Interviewer: This site mixes greasy and aromatic side chains with charged lysines, mostly on strands, so a binder has to cover the former while accommodating the latter. The target is elongation factor 1-beta from a Candidatus Bathyarchaeota archaeon, and the partner is a 93-residue minibinder.

Target sequence: MKERLVMVQLKIFPENNEVNLEKLKRDITSVLPQTMNIKKIVEEDLAYGYKVLKAFITMPEETEGGTTKLEEIISSVSGVTQVDVELVWRYEF

Starting binder: SKKEEALNEVKRVLKKLEEEGVDDDLIIEFRVEEDENGKEYLYVSDDFDYEKFSDVLEFAAKVFGEAVMSIADFKEQLKFMIDILEEDLKEEQ

Modelled complex:
Amino acid sequence: MKERLVMVQLKIFPENNEVNLEKLKRDITSVLPQTMNIKKIVEEDLAYGYKVLKAFITMPEETEGGTTKLEEIISSVSGVTQVDVELVWRYEF
Amino acid sequence: SKKEEALNEVKRVLKKLEEEGVDDDLIIEFRVEEDENGKEYLYVSDDFDYEKFSDVLEFAAKVFGEAVMSIADFKEQLKFMIDILEEDLKEEQ
């Protein structure tokens, strides 16, 4: 049986404007389980040199805990202060 | 392939929104609802020309389920989908 995937679109807030964003991206990638895959991460300017990350991560639709599981995992990364799920969309392509 | 079909559909929807000059600040709301017989139909906010853009709205509802967003945000989401689908198709060679 093929797993149905969803794309979870998240906004990830670094602790401050001194966090190394390239290191943060690598740390996020390294903590994800094999079932959760980053498809895209972009940097967005929020204000005065402070940037947030917008991440597009696929996971099985039936992941236990849903997007809360993904939020918890990313929130555990050093340098992350807040994670917001913006959208979840079906990724059945 | 399904991915190629989806990519073409996303591009067509985005191009239609751009060519028809839809106001970027317009807020659209859509969701799938059920009538009294359990048959599904698409709800769309009153300010959007459903007859002109029904294909756009049906695509959005199929992918996102329900959402409230500006046209600017919707276009941005479509651009992200294009980027992701194009990258996926390159890897399928």

What kind of evidence do we have?

Designer: Every structure and outcome here is a prediction, with no measured affinity behind it.

Interviewer: Take V63F. The binder's Val63, in helix 2, rests against the target's Trp89 and forms a backbone hydrogen bond with its Arg90.

Designer: The variant ranks level with the start, which remains the working design. Phe63 keeps the hydrogen bond and trades Trp89 for the target's Phe93, which the binder's Met81 releases. The exchanges may cancel.

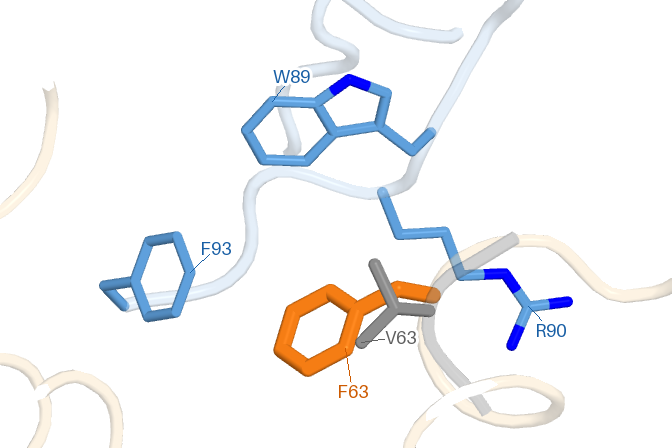
V63F beside the target's Trp89, Arg90 and Phe93, with the old side chain gray, the new one orange and target residues blue. Only one of the repeated predictions is pictured each time, with dashes for its possible hydrogen bonds; the text counts only contacts that most of the models share.

Interviewer: What about F80E? Phe80, in helix 3, lies across the target's Lys40, Val42, Lys54 and Phe56.

Designer: It is predicted to destabilize the complex and is dropped. Glu80 retains Phe56 and pairs with Lys54, but the binder's Glu76 loses its salt bridge to that lysine. Moving a charge pair may not repay the lost packing.

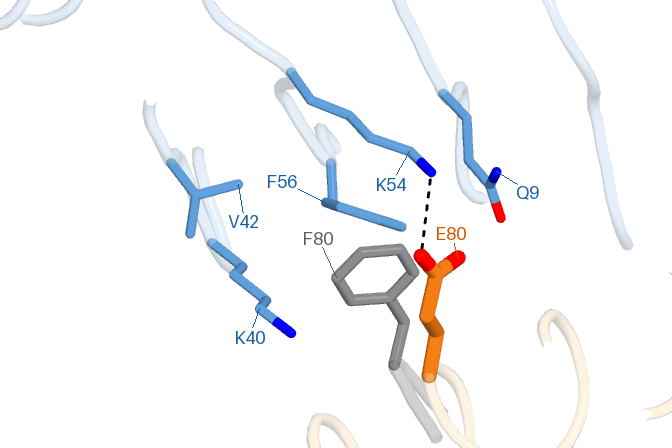
F80E with the target's Lys40, Val42, Lys54 and Phe56.

Interviewer: V68T changes a strand 3 residue with no lasting target contact.

Designer: The ranking holds steady, so valine stays. The similarly shaped threonine makes no regular contact either, and the binder's Glu76 loses its bridge to Lys54 without evident cost.

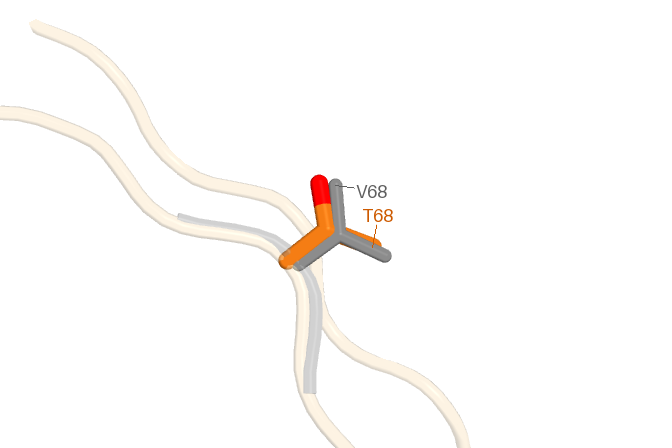
V68T, with no target residue near enough to draw.

Interviewer: And I84A? Ile84, in helix 3, nestles among the target's Met7, Lys39, Lys40, Phe56, Trp89 and Tyr91.

Designer: That ranks far lower, with no reliable binding arrangement, and is discarded. Alanine's methyl group probably cannot fill the hydrophobic space that isoleucine occupies.

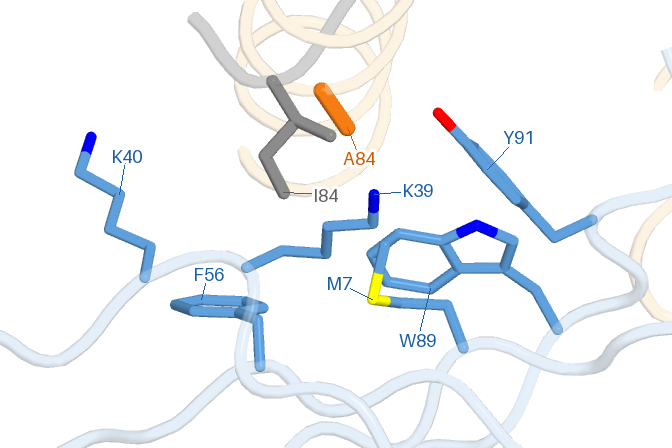
I84A amid the target's Met7, Lys39, Lys40, Phe56, Trp89 and Tyr91.

Interviewer: K2R/A67L alters helix 1 and strand 3, where neither original residue consistently reaches the target.

Designer: The pair is predicted to stabilize the complex and becomes the working design. Arg2 grazes the target's Glu92, and Leu67 its Leu87. Meanwhile the binder's Glu76 loses Lys54, Met81 loses Phe93, and Ile84 loses Trp89. Such faint additions hardly explain the gain, and neither mutation can take sole credit.

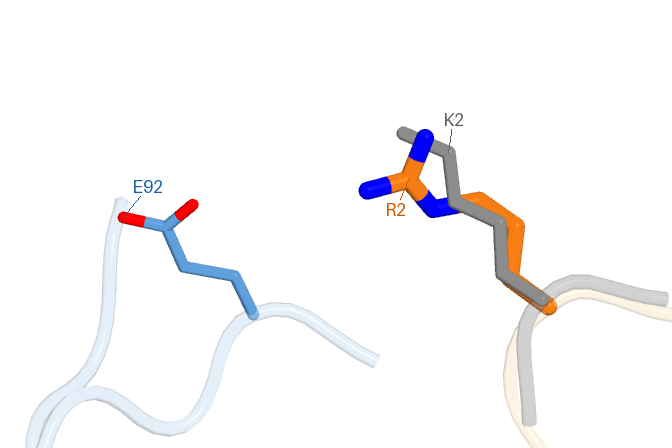
K2R near the target's Glu92.

Interviewer: How does Q77Y fare? Gln77, in helix 3, hydrogen-bonds to the target's Gln9 and leans on its Leu87.

Designer: It ranks much lower, so glutamine stays. Tyrosine touches both partners but loses the hydrogen bond. Although the binder's Glu76 regains Lys54, its Phe80, Asp83 and Ile84 all lose Lys40, suggesting that the bulky ring shifts the helix.

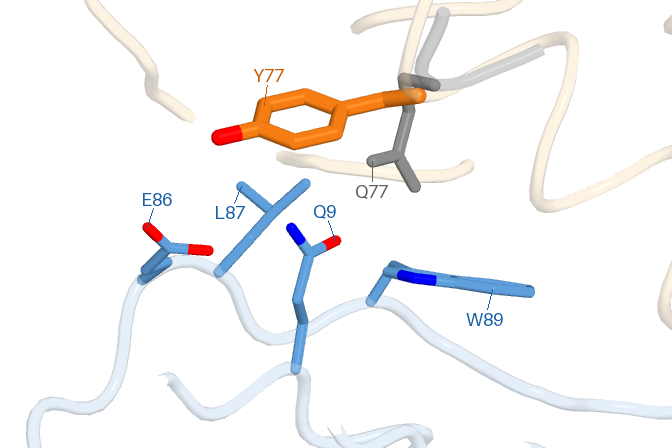
Q77Y with the target's Gln9, Glu86, Leu87 and Trp89.

Interviewer: F80M/L85V replaces the ring covering the target's Lys40, Val42, Lys54 and Phe56, plus a helix 3 leucine touching its Phe93.

Designer: There is no clear change in rank, and neither is kept. Met80 holds only Phe56, and Val85 skims the target's Tyr91. The binder's Phe59 and Val63 pick up Phe93, perhaps offsetting the losses.

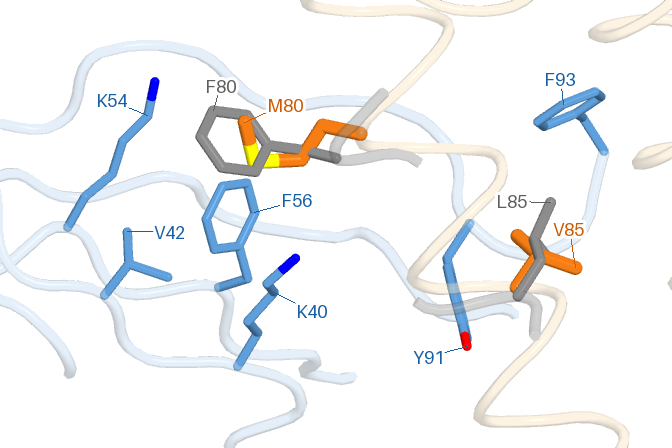
F80M/L85V with the target's Lys40, Val42, Lys54, Phe56, Tyr91 and Phe93.

Interviewer: Consider V63N/D88V. Val63 meets the target's Trp89 and Arg90, while Asp88, in helix 3, forms a salt bridge with its Lys39 and a hydrogen bond with its Tyr91.

Designer: This is predicted to destabilize the complex severely, leaving no trustworthy placement, and is rejected. Asparagine brings polarity to an aromatic patch, while valine cannot make aspartate's polar bonds. Either or both could be responsible.

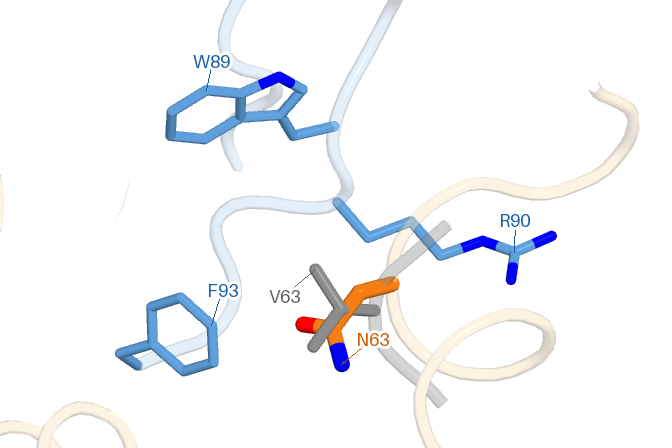
V63N by the target's Trp89, Arg90 and Phe93.

Interviewer: F80Y/I84A changes neighbors on helix 3 that both touch the target's Lys40 and Phe56, with Ile84 also reaching Met7.

Designer: The variant ranks far lower and is dropped; the prediction cannot settle on how it docks. I84A alone did likewise, so the missing hydrophobic bulk is the likely cause.

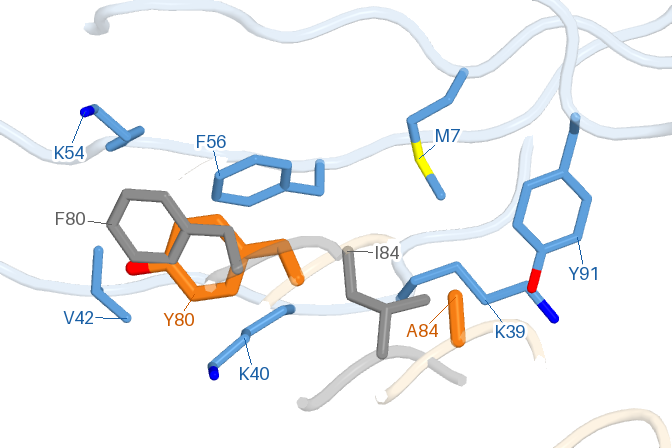
F80Y/I84A with target residues including Met7, Lys40, Lys54 and Phe56.

Interviewer: What of R31Y/F80Y? Arg31, in strand 1, has no regular target partner, and Phe80 still covers its patch around the target's Phe56.

Designer: It ranks about even, leaving the working design unchanged. Tyr31 finds no partner, while Tyr80 preserves phenylalanine's contacts. The added hydroxyl seems tolerated, further implicating Ala84 in the previous variant.

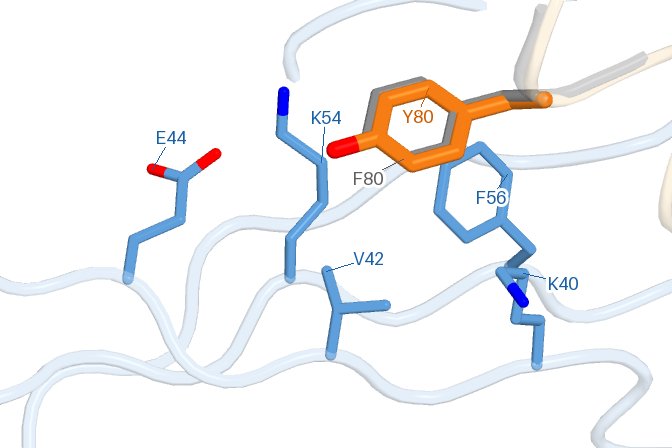
F80Y with the target's Lys40, Val42, Glu44, Lys54 and Phe56.

Interviewer: Now F80E is made with K2R/A67L present, again removing the ring from the target's Lys40, Val42, Lys54 and Phe56.

Designer: Here it ranks higher and is carried forward. Glu80 keeps Phe56 but pairs with Lys40, which the binder's Asp83 gives up. The binder's Glu76 no longer sits near the like-charged Glu44, and its Glu9 and Phe59 gain Phe93. Glutamate's value apparently depends on the surrounding design, perhaps through which lysine it reaches, though Glu76 also left Glu44 when this mutation ranked lower.

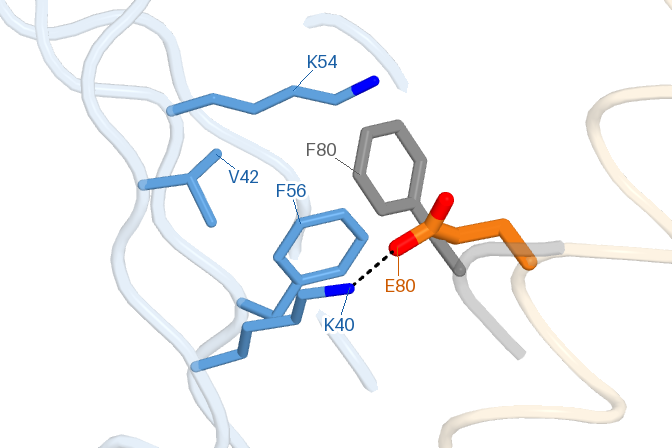
F80E facing the target's Lys40, Val42, Lys54 and Phe56.

Interviewer: And V63F in this setting, where Val63 touches the target's Phe93 and bonds to the Arg90 backbone?

Designer: It is predicted to destabilize the complex, so valine remains. Phe63 keeps both interactions, but the binder's Glu9 and Phe59 lose Phe93 as its Lys3 and Leu85 gain it. The larger ring may push Phe93 into a less favorable position.

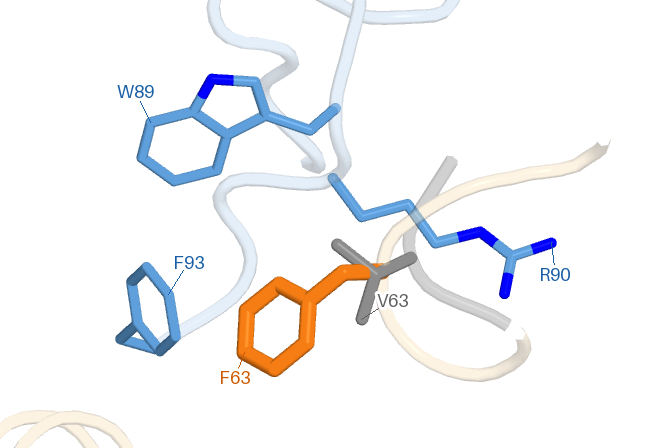
V63F near the target's Trp89, Arg90 and Phe93.

Interviewer: L67F enlarges a strand 3 residue that only brushes the target's Leu87.

Designer: The rank is essentially unchanged, and leucine stays. Phe67 and the binder's Met69 settle against Leu87, and its Gly65 forms a backbone hydrogen bond with the target's Val88. Lost contacts with Tyr91 and Phe93 may cancel those gains.

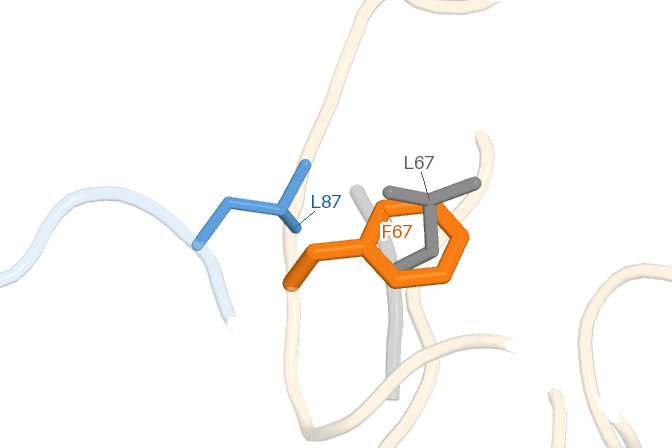
L67F beside the target's Leu87.

Interviewer: What happens with G65P? Gly65 lies in the loop after helix 2, without a persistent target contact.

Designer: Proline is predicted to stabilize the complex and joins the working design. It only lightly touches the target's Val88, Trp89 and Arg90. However, the binder's Ala61 gains a backbone hydrogen bond to Arg90, Lys62 reaches Phe93, and Met69 reaches Leu87, while some other contacts with Tyr91 and Phe93 disappear. Proline restricts the backbone, so it may hold the loop in a shape that suits the target's strand.

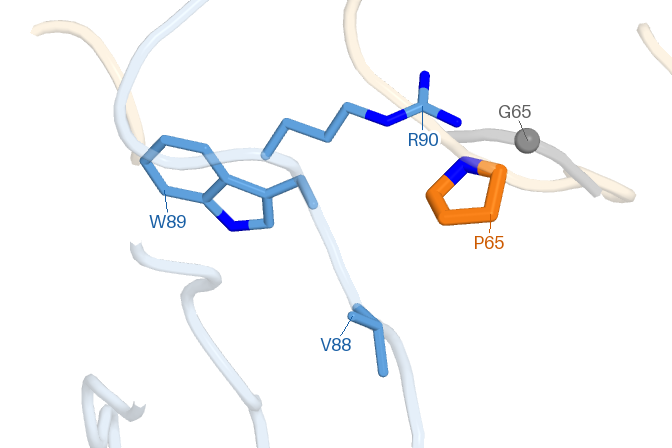
G65P alongside the target's Val88, Trp89 and Arg90.

Interviewer: Take I28L/V63F. Ile28, in strand 1, has no stable target contact; Val63 now touches the target's Trp89 and Phe93 and bonds to Arg90.

Designer: Together they rank lower and are set aside. Leu28 gains no partner, and Phe63 keeps valine's. The binder's Val10, Phe59 and Lys62 lose Phe93, which moves to Arg2 and Lys3. Crowding is plausible, though this pair cannot isolate the cause.

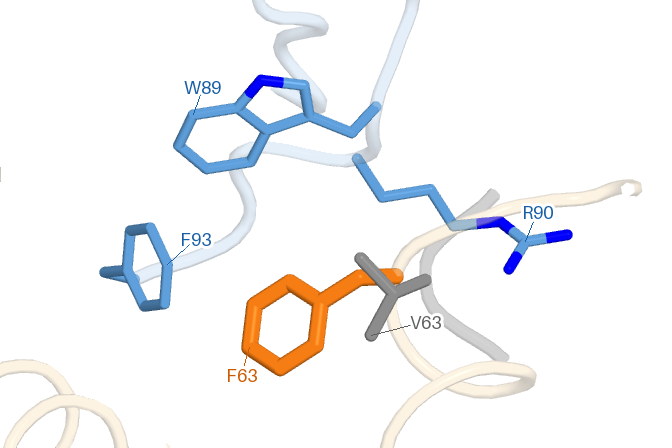
V63F with the target's Trp89, Arg90 and Phe93.

Interviewer: Then V63F alone, replacing that same valine against the target's Trp89, Arg90 and Phe93?

Designer: It too ranks lower and is not kept. Phe63 preserves those contacts, yet Val10, Phe59 and Lys62 again lose Phe93, so I28L is not needed for the decline. The ring seems costly once the binder's Phe59 engages Phe93, a contact absent from the starting design, where V63F was neutral.

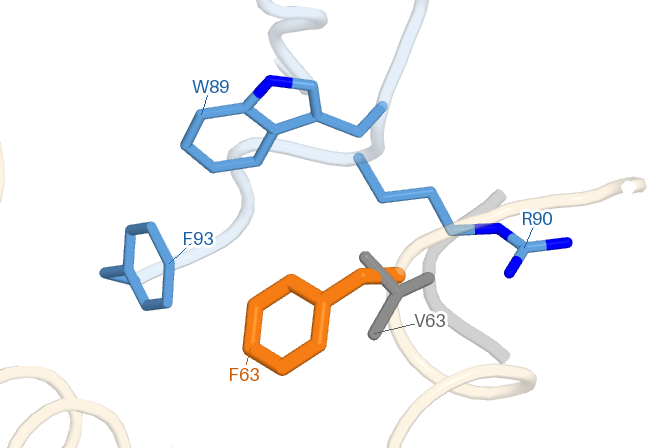
V63F against the target's Trp89, Arg90 and Phe93.

Interviewer: E18I removes a charge from helix 1, at a position with no sustained target contact.

Designer: The predicted stability is much the same, so glutamate stays. Ile18 is likewise away from the target. The binder's Pro65 sits more firmly against Val88 and Arg90, while Lys62 loses Phe93 and Val63 loses Trp89, with no evident net effect.

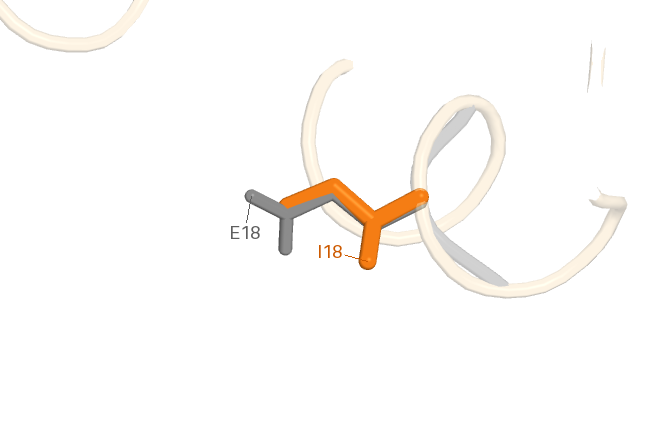
E18I, with no target residue close enough to show.

Interviewer: And V10T? Val10, in helix 1, presses against the target's Phe93.

Designer: The mutation is predicted to destabilize the complex, and valine is retained. Threonine makes only glancing contact with Phe93, though the binder's Met81 gains that ring. Replacing a methyl with a hydroxyl probably weakens the nonpolar fit.

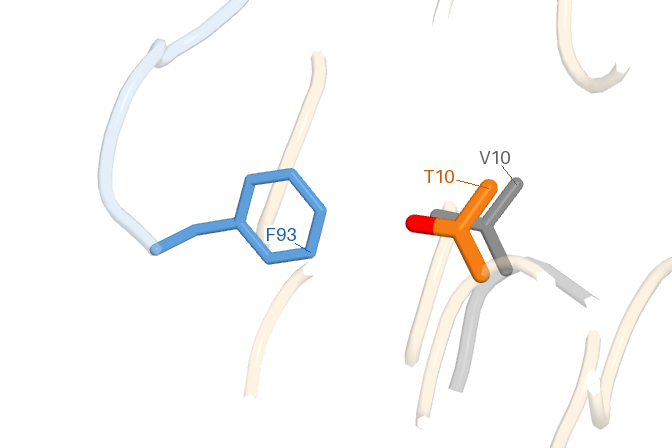
V10T next to the target's Phe93.

Interviewer: Which design comes out best overall?

Designer: The one carrying K2R/G65P/A67L/F80E, which ranks far higher than the start and has a confidently predicted interface.

Final binder: SRKEEALNEVKRVLKKLEEEGVDDDLIIEFRVEEDENGKEYLYVSDDFDYEKFSDVLEFAAKVFPELVMSIADFKEQLKEMIDILEEDLKEEQ

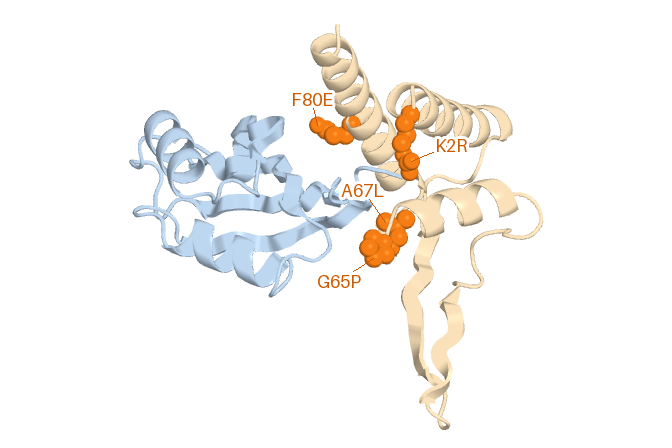
The final complex, with the target pale blue, the binder pale orange and side chains that differ from the start as orange spheres.

Interviewer: So what does this target want from a binder?

Designer: The predictions favor a substantial hydrophobic side chain at binder position 84, with isoleucine covering the target's Met7 and Phe56. They favor compact nonpolar valines at 10 and 63, helping Ala6, Phe59 and Lys62 enclose the target's Phe93, while Phe64 and Met81 cover its Trp89. The end of helix 2 hydrogen-bonds to the target's Arg90, apparently helped by proline at 65.

The favored polar partners are Gln77 for the target's Gln9 and Asp88 for its Lys39 and Tyr91, although Asp88 was never changed alone. Position 80 tolerates an aromatic ring, but glutamate is preferred with K2R/A67L present, where it pairs with the target's Lys40.

The predictions argue against shrinking Ile84, putting tyrosine at 77, making position 10 polar, combining V63N with D88V, or enlarging Val63 once Phe93 is enclosed. They also favor judging each mutation in its current surroundings, since the same side chain can rank lower in one design and higher in another.